# Fitting an antibody to bacterial aminopeptidase N

Our target is a bacterial aminopeptidase N, or possibly one domain of it.

Here is its sequence: MSMQLTPEKVEFRISTTDLEVVYTESSGVKLRLDVQRIDDVKSEVYREVELTFLVVAELRCITLNFFDNHYDSVEIKGNIDNEIAFWEENDYHPNPQFYQVVNSDILGNKNKLFDPNDRLDLKHYLIIGYDSYVEVIASSYDVRYL

And here is our starting antibody Fv: VH: QVQLQESGPGLVAPSQSLSITCTVSGFEASQYTFNWVRQPPGKGLEWLGMINRKGDTFYNSALKSRLSISKDNSKSQVFLKMNSLHTDDTARYYCARAYEFRIIYWGQGTTLTVSS VL: DIVLTQSPASLSASVGETVTITCRASGNIGNKLAWYQQKQGKSPQLLVYYANNLADGVPSRFSGSGSGTQYSLKINSLQPDDFGSYYCQHASGSTWTFGGGTKLEIK

Modelled complex:
């Protein structure tokens, strides 16, 4: 299985020891996880964030994280020789462990089921933790620092 | 500068309990995960357990019934307690600060001898 | 629980030689492996993390490699200061484990 990923342009990279997912019908999907901003990396400290996904069509939680081994290849858009230099220059990390899946098989196969009138602008999000990863089919997300 | 210093009783009789204190400086203890590791004389490293930033504790399954790890962030201290000591528990005990599932900063270790 | 098996348990080599130490995991650990050096009477020091990344200040004659269940630490152009014990380490979010160690003696 081949996968293309586009990094989300957020202020942080995910670097978490644990990943908490909460789903409710009324509030959608919330993830709590540890991140670092560029200033945090030098001091080796972490911040906690909450990602809130709205208009969620599908949530998958995979606990045995062999992500690099689940696909024949994983391709991240953009070639980055020095990630810290890129981050300093562009204000986002090239490999934040938070991505959209380009040409998603799930969306390609299930779009008529999820969004028959093409009104929701659903995206396939991928959030990679240490021992697990999470896939969310949703319209958007918000970031809150805790 | 980052420092971790272990202090403990040195010599303890079998069946008694161990309490080792790791005093840290140069950083905020509340922001890091700490591990306890021991090394019997002439033998390898053995992971005992850890305490994360939120205060959750995890233990080596073979030793879990005898171990307790806690911390006091206001005192910059991490604690290891071990009950029902055996002579096999003779070792050097290290506290360590973890970063992304590896250890960069180790204490110097403190030696515990369990002997009658 | 993952078990790490190091080999050899001990080895002797001359200054200038290249040596390789291996670590086998009981299951796939996805490159979540670190290597440590411990000199006699000292605390361990990190050499390699995530299988092949050198820690800061570690000479480039050290290198890590491997994937899946098989990992190696290679030391090129062995120096007198390299003698001591070497340990591999894996961690999950809840459990850490060390290999049994490899003692490296300089001839």
């Amino acid at each position: 299985m081949s996968m293309q990923l586009t990094p989300e342009k957020v202020e942080f990279r995910i670097s978490t020891t644990d990943l908490e997912v909460v789903y409710t019908e009324s509030s959608g999907v919330k993830l709590r996880l540890d991140v670092q901003r560029i200033d945090d990396v030098k001091s080796e400290v972490y911040r906690e964030v909450e990602l809130t996904f709205l208009v969620v069509a599908e949530l998958r939680c995979i606990t045995l994280n062999f992500f690099d081994n689940h696909y024949d290849s994983v391709e991240i858009k953009g070639n980055i020789d020095n990630e810290i230099a890129f981050w300093e220059e562009n204000d986002y990390h090239p490999n934040p462990q938070f991505y959209q899946v380009v040409n998603s098989d799930i969306l390609g196969n299930k779009n008529k089921l999820f969004d028959p009138n093409d009104r929701l602008d659903l995206k396939h999000y991928l959030i990679i933790g240490y021992d697990s990863y999470v896939e969310v089919i949703a319209s958007s997300y918000d970031v809150r620092y805790l | 500068q980052v420092q971790l210093q272990e202090s403990g009783p040195g010599l303890v009789a079998p069946s008694q309990s161990l309490s080792i204190t790791c005093t840290v400086s140069g950083f905020e203890a509340s922001q890091y995960t700490f591990n306890w590791v021991r090394q019997p004389p002439g033998k390898g490293l053995e992971w005992l357990g850890m305490i994360n930033r939120k205060g959750d504790t995890f233990y080596n399954s073979a030793l879990k019934s005898r171990l307790s790890i806690s911390k006091d962030n206001s005192k910059s201290q991490v604690f290891l307690k071990m009950n029902s000591l055996h002579t096999d528990d003779t070792a050097r005990y290290y506290c360590a600060r973890a970063y992304e599932f590896r250890i960069i900063y180790w204490g110097q270790g403190t030696t515990l001898t369990v002997s009658s | 629980d993952i078990v790490l098996t190091q080999s050899p348990a001990s080895l002797s080599a001359s200054v200038g030689e290249t040596v390789t130490i291996t670590c086998r995991a009981s299951g796939n650990i996805g490159n979540k492996l670190a290597w440590y050096q411990q000199k006699q009477g000292k605390s361990p020091q990190l050499l390699v993390y995530y299988a092949n990344n050198l820690a800061d200040g570690v000479p480039s004659r050290f290198s890590g490699s491997g994937s899946g269940t098989q990992y190696s630490l290679k030391i090129n152009s062995l120096q007198p200061d390299d003698f001591g014990s070497y340990y591999c380490q894996h961690a999950s979010g809840s459990t850490w484990t060390f290999g049994g160690g490899t003692k490296l003696e300089i001839k």

The target site is mostly loops. Keep your eye on S15 through D18, on Y130 and D131, and on E44 through Y46, together with D34 and Q36. Antibody residues are labelled heavy-chain or light-chain, and numbering is sequential along each chain. Every structure and binding outcome here is computed, not measured. Each round builds on the best design so far, the parent.

## 1. Heavy-chain F101A and light-chain K32T

Heavy-chain F101 rests against target T17 and Y130, while light-chain K32 hydrogen-bonds to the Y130 backbone and pairs with D131. In silico, the variant's affinity is on par with the parent's.

Both smaller residues merely graze the target, but the antibody shifts and heavy-chain K54 pairs with target D18, perhaps compensating. We keep the parent.

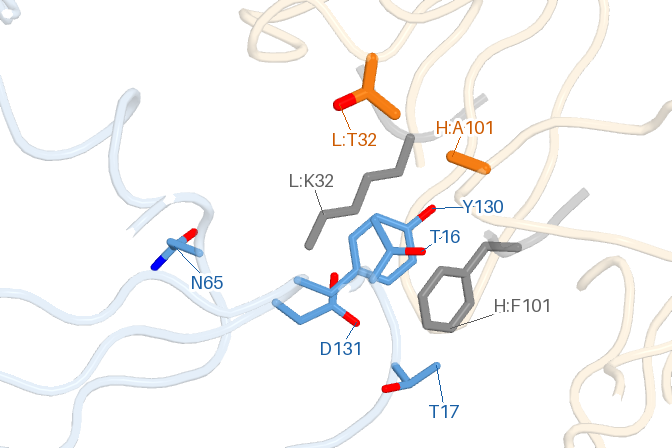
Heavy-chain F101A and light-chain K32T, old side chains gray and new ones orange, with target T16, T17, Y130 and D131 in blue. Dashes in these pictures mark polar contacts in a single prediction; the text follows the consensus of the predictions, so the two can differ.

## 2. Heavy-chain Q31N/Y32F/F101L/I104F

Besides changing heavy-chain F101, this round replaces Q31, Y32 and I104, which lie along target S43 through V45. In this model, the substitutions leave the antibody far worse at binding.

No reliable complex emerges, so contacts cannot tell us why.

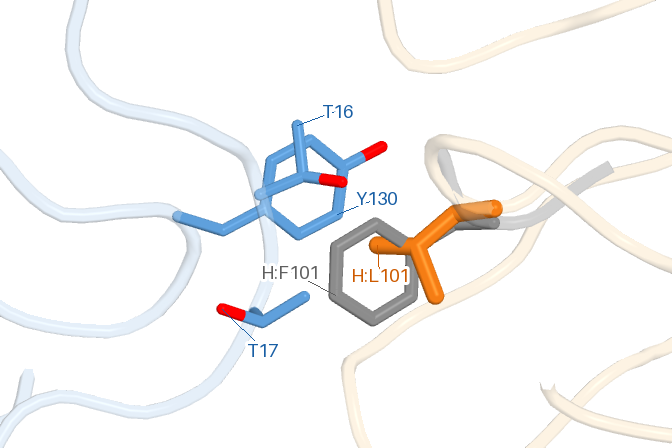
Heavy-chain F101L with target T16, T17 and Y130.

## 3. Heavy-chain F101E and light-chain G93L

Heavy-chain F101 meets target T17 and Y130, and light-chain G93 offers only a backbone hydrogen bond to D131. This variant is predicted to bind more tightly, and becomes the parent.

The leucine keeps that bond and nestles against target T17, D18, Y130 and D131, while the glutamate lies against T16 and Y130. Filling space that glycine leaves empty plausibly helps, though we cannot separate the two substitutions.

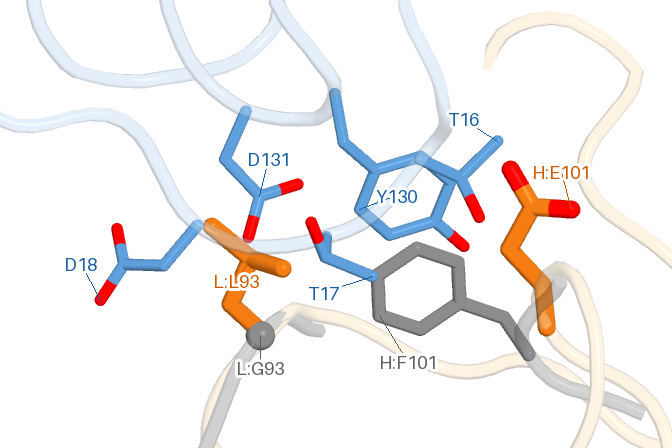
Light-chain G93L and heavy-chain F101E with target T16, T17, D18, Y130 and D131.

## 4. Heavy-chain Y32F/E101G/I104L and light-chain S92T

Heavy-chain Y32 hydrogen-bonds to the target backbone at S43 and E44, and heavy-chain E101 meets T16 and Y130. The other two barely reach the target. Computed affinity is about level, so the parent stays.

The phenylalanine loses those bonds but leans on target E44 and V45, and the glycine makes little contact. The glutamate therefore looks dispensable.

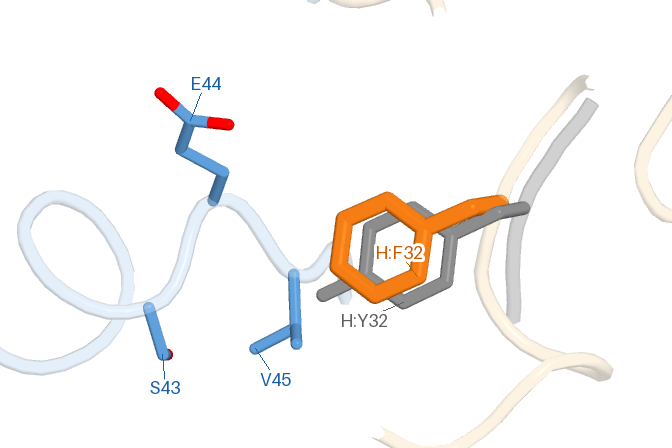
Heavy-chain Y32F with target S43, E44 and V45.

## 5. Heavy-chain Y32H/F34I/E101P and light-chain S92T

Again, heavy-chain Y32 holds the target backbone, heavy-chain E101 meets T16 and Y130, and light-chain S92 skims Y130 and D131. Heavy-chain F34 has no lasting contact. In the model, this combination binds better, and we carry it forward.

The histidine keeps the bond to target E44, the proline stays against T16 and Y130, and heavy-chain E100 gains a bond to the T16 backbone. Proline may steady the loop, but any of these substitutions could contribute.

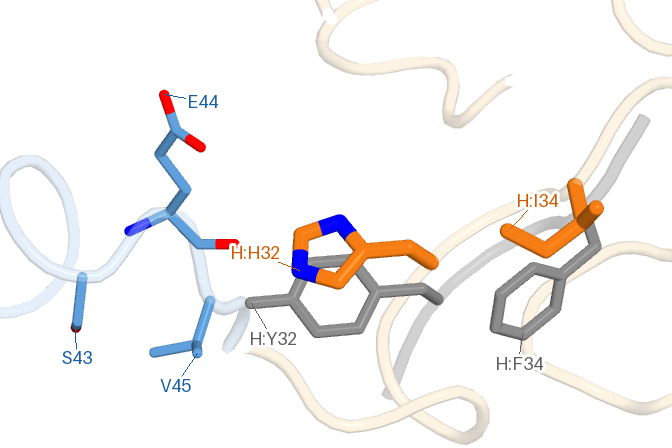
Heavy-chain Y32H/F34I with target S43, E44 and V45.

## 6. Heavy-chain R97V and light-chain I29R/Y50H/L93W

Heavy-chain R97 forms a salt bridge with target E44. Light-chain L93 sits among target T17, D18, Y130 and D131, while light-chain I29 and Y50 make glancing contact. The variant is expected to bind far less tightly than the parent.

Its placement is uncertain. Losing the salt bridge or crowding in a tryptophan could each be responsible.

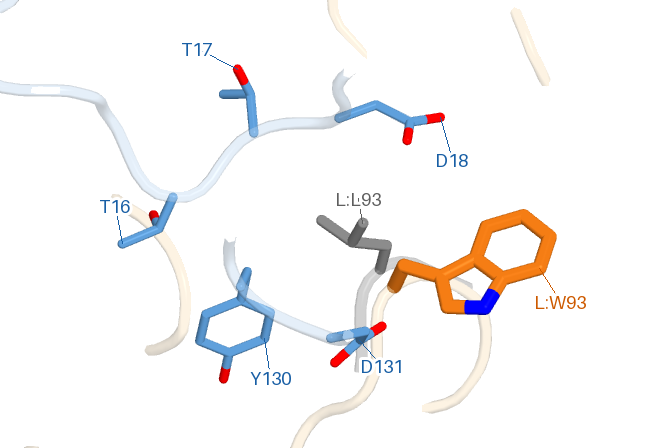
Light-chain L93W, overlaid on the parent's pose, with target T17, D18, Y130 and D131.

## 7. Heavy-chain R53K/Y99P

Heavy-chain R53 pairs with target D34 and touches Y46. Heavy-chain Y99 hydrogen-bonds to target Q36 and lies against E44 and Y46. In silico, affinity declines relative to the parent.

The lysine keeps the salt bridge but loses target Y46, and the proline touches T17 instead of the tyrosine's partners. The missing ring and hydroxyl are a likely cost, though the lysine may share the blame.

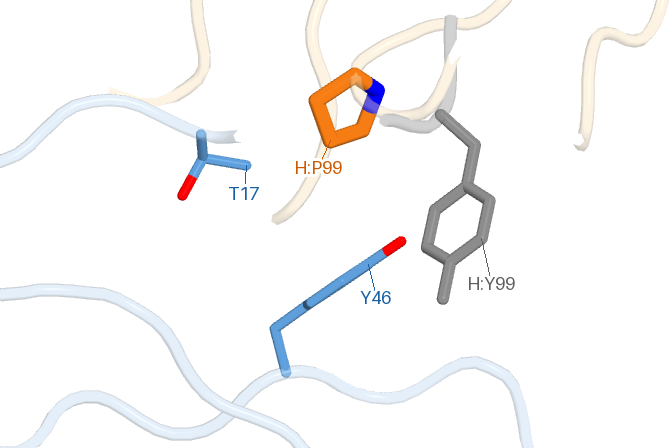
Heavy-chain Y99P with target T17 and Y46, the parent overlaid on the new pose.

## 8. Heavy-chain Q31N/T57K

Heavy-chain Q31 brushes target V45 and Y46, and heavy-chain T57 has no stable partner. Modelled binding is no better or worse, and the parent stands.

The asparagine grazes target Y46 and the lysine stays clear, which may explain the indifference.

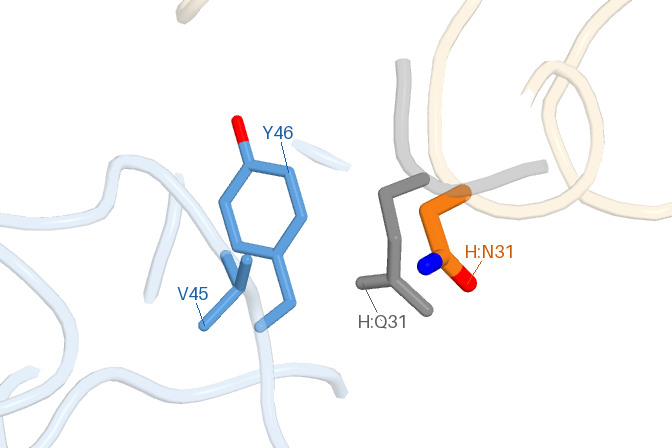
Heavy-chain Q31N with target V45 and Y46.

## 9. Heavy-chain Y99K and light-chain G30Q/Y50F/A91Y

Heavy-chain Y99 engages target Q36, E44 and Y46. The backbone of light-chain A91 bonds to target Y130, while light-chain G30 and Y50 touch only lightly. We get a prediction of much weaker binding than the parent's.

There is no dependable structure to inspect. Removing the heavy-chain tyrosine may hurt, as may adding bulk beside target Y130.

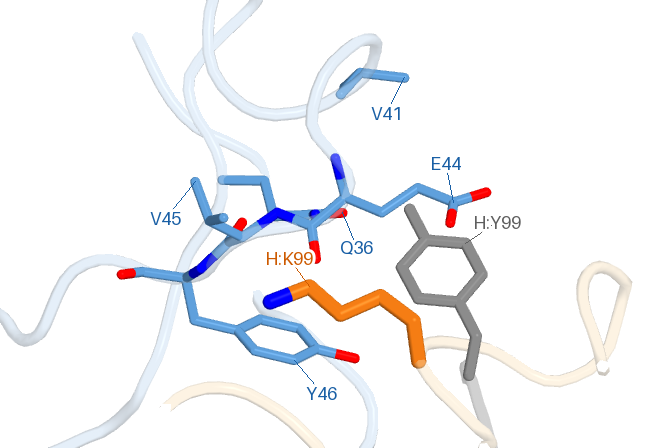
Heavy-chain Y99K, overlaid on the parent's pose, with target Q36, E44 and Y46.

## 10. Heavy-chain A98Q/R102F

Neither original residue touches the target consistently. In silico, affinity improves, and this variant becomes the parent.

The glutamine still makes no steady contact, and the phenylalanine only brushes target Y130. Elsewhere, heavy-chain Y99 settles against target Q36, and heavy-chain Y105 against E44. The benefit may be indirect, through loop shape, and could come from either substitution.

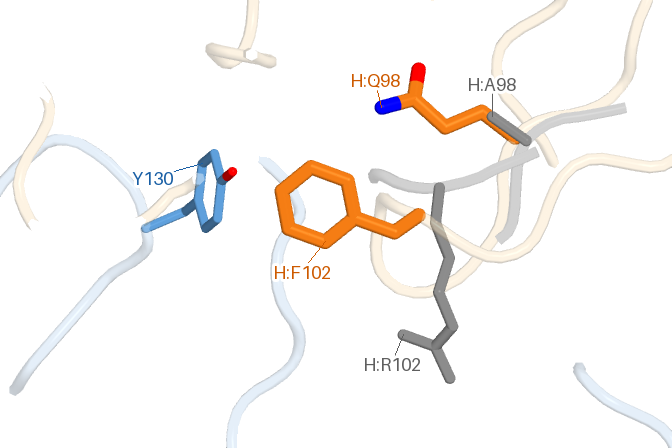
Heavy-chain A98Q/R102F with target Y130.

## 11. Heavy-chain Y99R/F102L/Y105H and light-chain T92R

Heavy-chain Y99 and Y105 hydrogen-bond to target Q36 and E44 respectively, while heavy-chain F102 and light-chain T92 skim Y130. In this model, the antibody appears far worse at binding than its parent.

Heavy-chain R99 gains a salt bridge to target E44 but loses Q36. The histidine disengages, the leucine still skims, and light-chain R92 meets target D131. A new charge pair apparently cannot make up for what is lost.

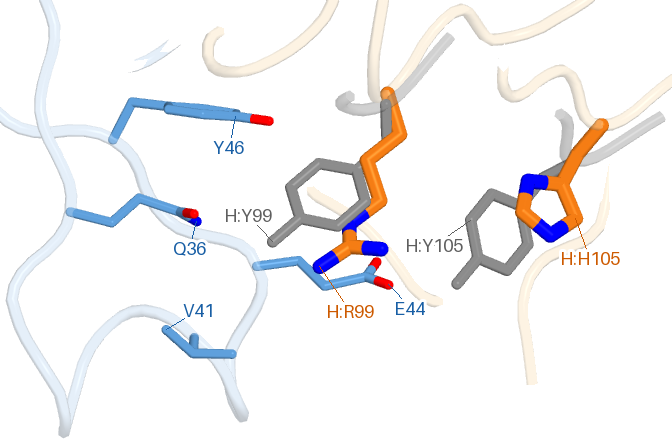
Heavy-chain Y99R/Y105H with target Q36, E44 and Y46.

## 12. Heavy-chain Y99N/E100V

Heavy-chain Y99 spans target Q36, E44 and Y46, and heavy-chain E100 hydrogen-bonds to T16 and Y46. This variant is predicted to bind far less tightly than the parent.

The asparagine hardly reaches the target, and the valine touches target T16 without bonding to it. Lost packing and lost polar contacts probably both matter.

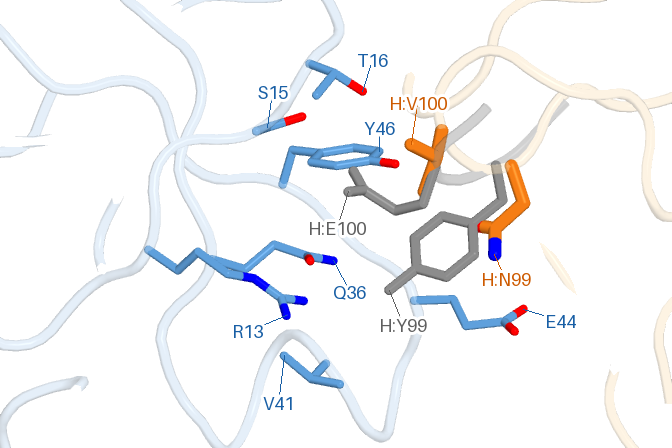
Heavy-chain Y99N/E100V with target T16, Q36, E44 and Y46.

## 13. Heavy-chain Y99R/F102W

We start again with heavy-chain Y99 against target Q36, E44 and Y46, and heavy-chain F102 grazing Y130. Computed affinity falls far below the parent's.

This time the arginine pairs with target D34, and the tryptophan covers T16 and Y130, but heavy-chain Q31 and H32 lose their bonds to the target backbone. Notice that every variant replacing heavy-chain Y99 fares worse. That suggests the tyrosine matters, although it is never changed alone.

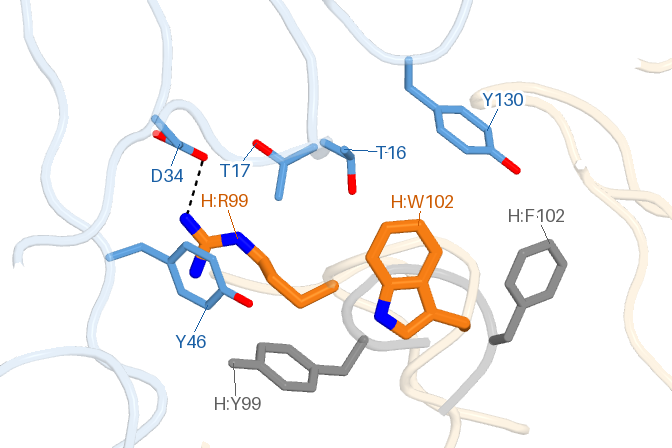
Heavy-chain Y99R/F102W with target T16, D34, Y46 and Y130, the parent overlaid on the new pose.

## 14. Light-chain N28Y/K32R

Light-chain N28 hydrogen-bonds to target N69. Light-chain K32 bonds to the backbone of target N65 and Y130 and pairs with D131. In the model, binding is essentially unchanged, so we keep the parent.

The tyrosine rests on target N69, and the arginine holds Y130 while pairing with D68. One acidic partner seems to replace another.

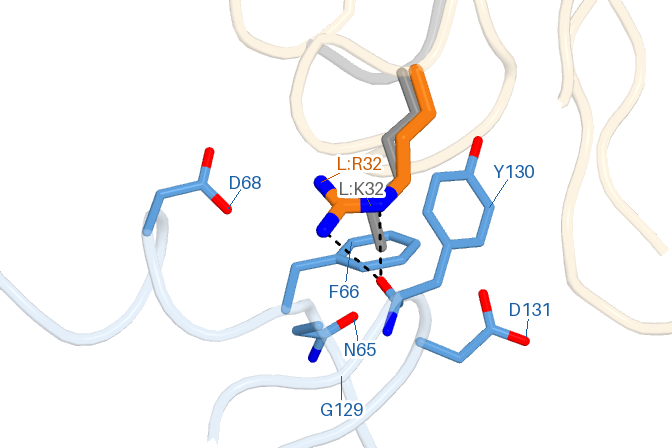
Light-chain K32R with target N65, F66, D68, Y130 and D131.

## 15. Heavy-chain H32F and light-chain T92S

Heavy-chain H32 bonds to the backbone of target E44, and light-chain T92 brushes Y130 and D131. The variant is expected to bind about as tightly as the parent, which stays.

The phenylalanine trades that bond for contact with target Y46, perhaps an even exchange, and the serine remains peripheral.

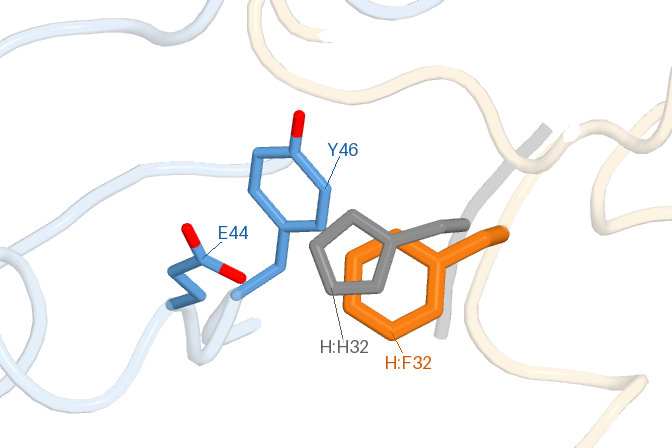
Heavy-chain H32F with target E44 and Y46.

## What this target wants

Our best design comes from round 10, with predicted binding far better than at the start. It carries heavy-chain Y32H/F34I/A98Q/F101P/R102F and light-chain S92T/G93L.

Here is its sequence: VH: QVQLQESGPGLVAPSQSLSITCTVSGFEASQHTINWVRQPPGKGLEWLGMINRKGDTFYNSALKSRLSISKDNSKSQVFLKMNSLHTDDTARYYCARQYEPFIIYWGQGTTLTVSS VL: DIVLTQSPASLSASVGETVTITCRASGNIGNKLAWYQQKQGKSPQLLVYYANNLADGVPSRFSGSGSGTQYSLKINSLQPDDFGSYYCQHATLSTWTFGGGTKLEIK

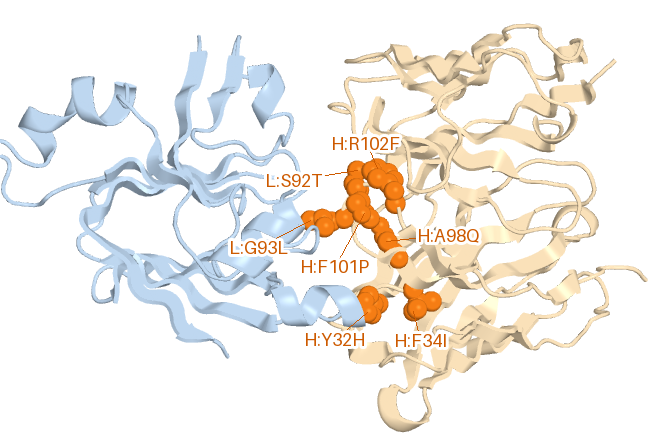
The final complex, target pale blue and antibody pale orange, with side chains that differ from the start as orange spheres.

So what should you take home? On the heavy chain, the predictions favor tyrosine at 99, engaging target Q36, E44 and Y46. Around it, they favor keeping arginines at 53 and 97 for the target's acidic D34 and E44, glutamate at 100 to hydrogen-bond with T16, and tyrosine at 105 against E44. On the light chain, they favor surrounding target Y130 and D131 with leucine at 93, a small residue at 91 and a positive charge at 32, though that charge can be lost without an evident penalty. Heavy-chain 32 accepts several aromatic rings, and heavy-chain 101 tolerates quite different residues.

Because substitutions always come in groups here, these assignments are inferences. Still, the predictions argue against replacing heavy-chain Y99, even with a residue that gains a salt bridge, and against combinations that strip the charge from heavy-chain 97 or 100 or put large rings at light-chain 91 or 93.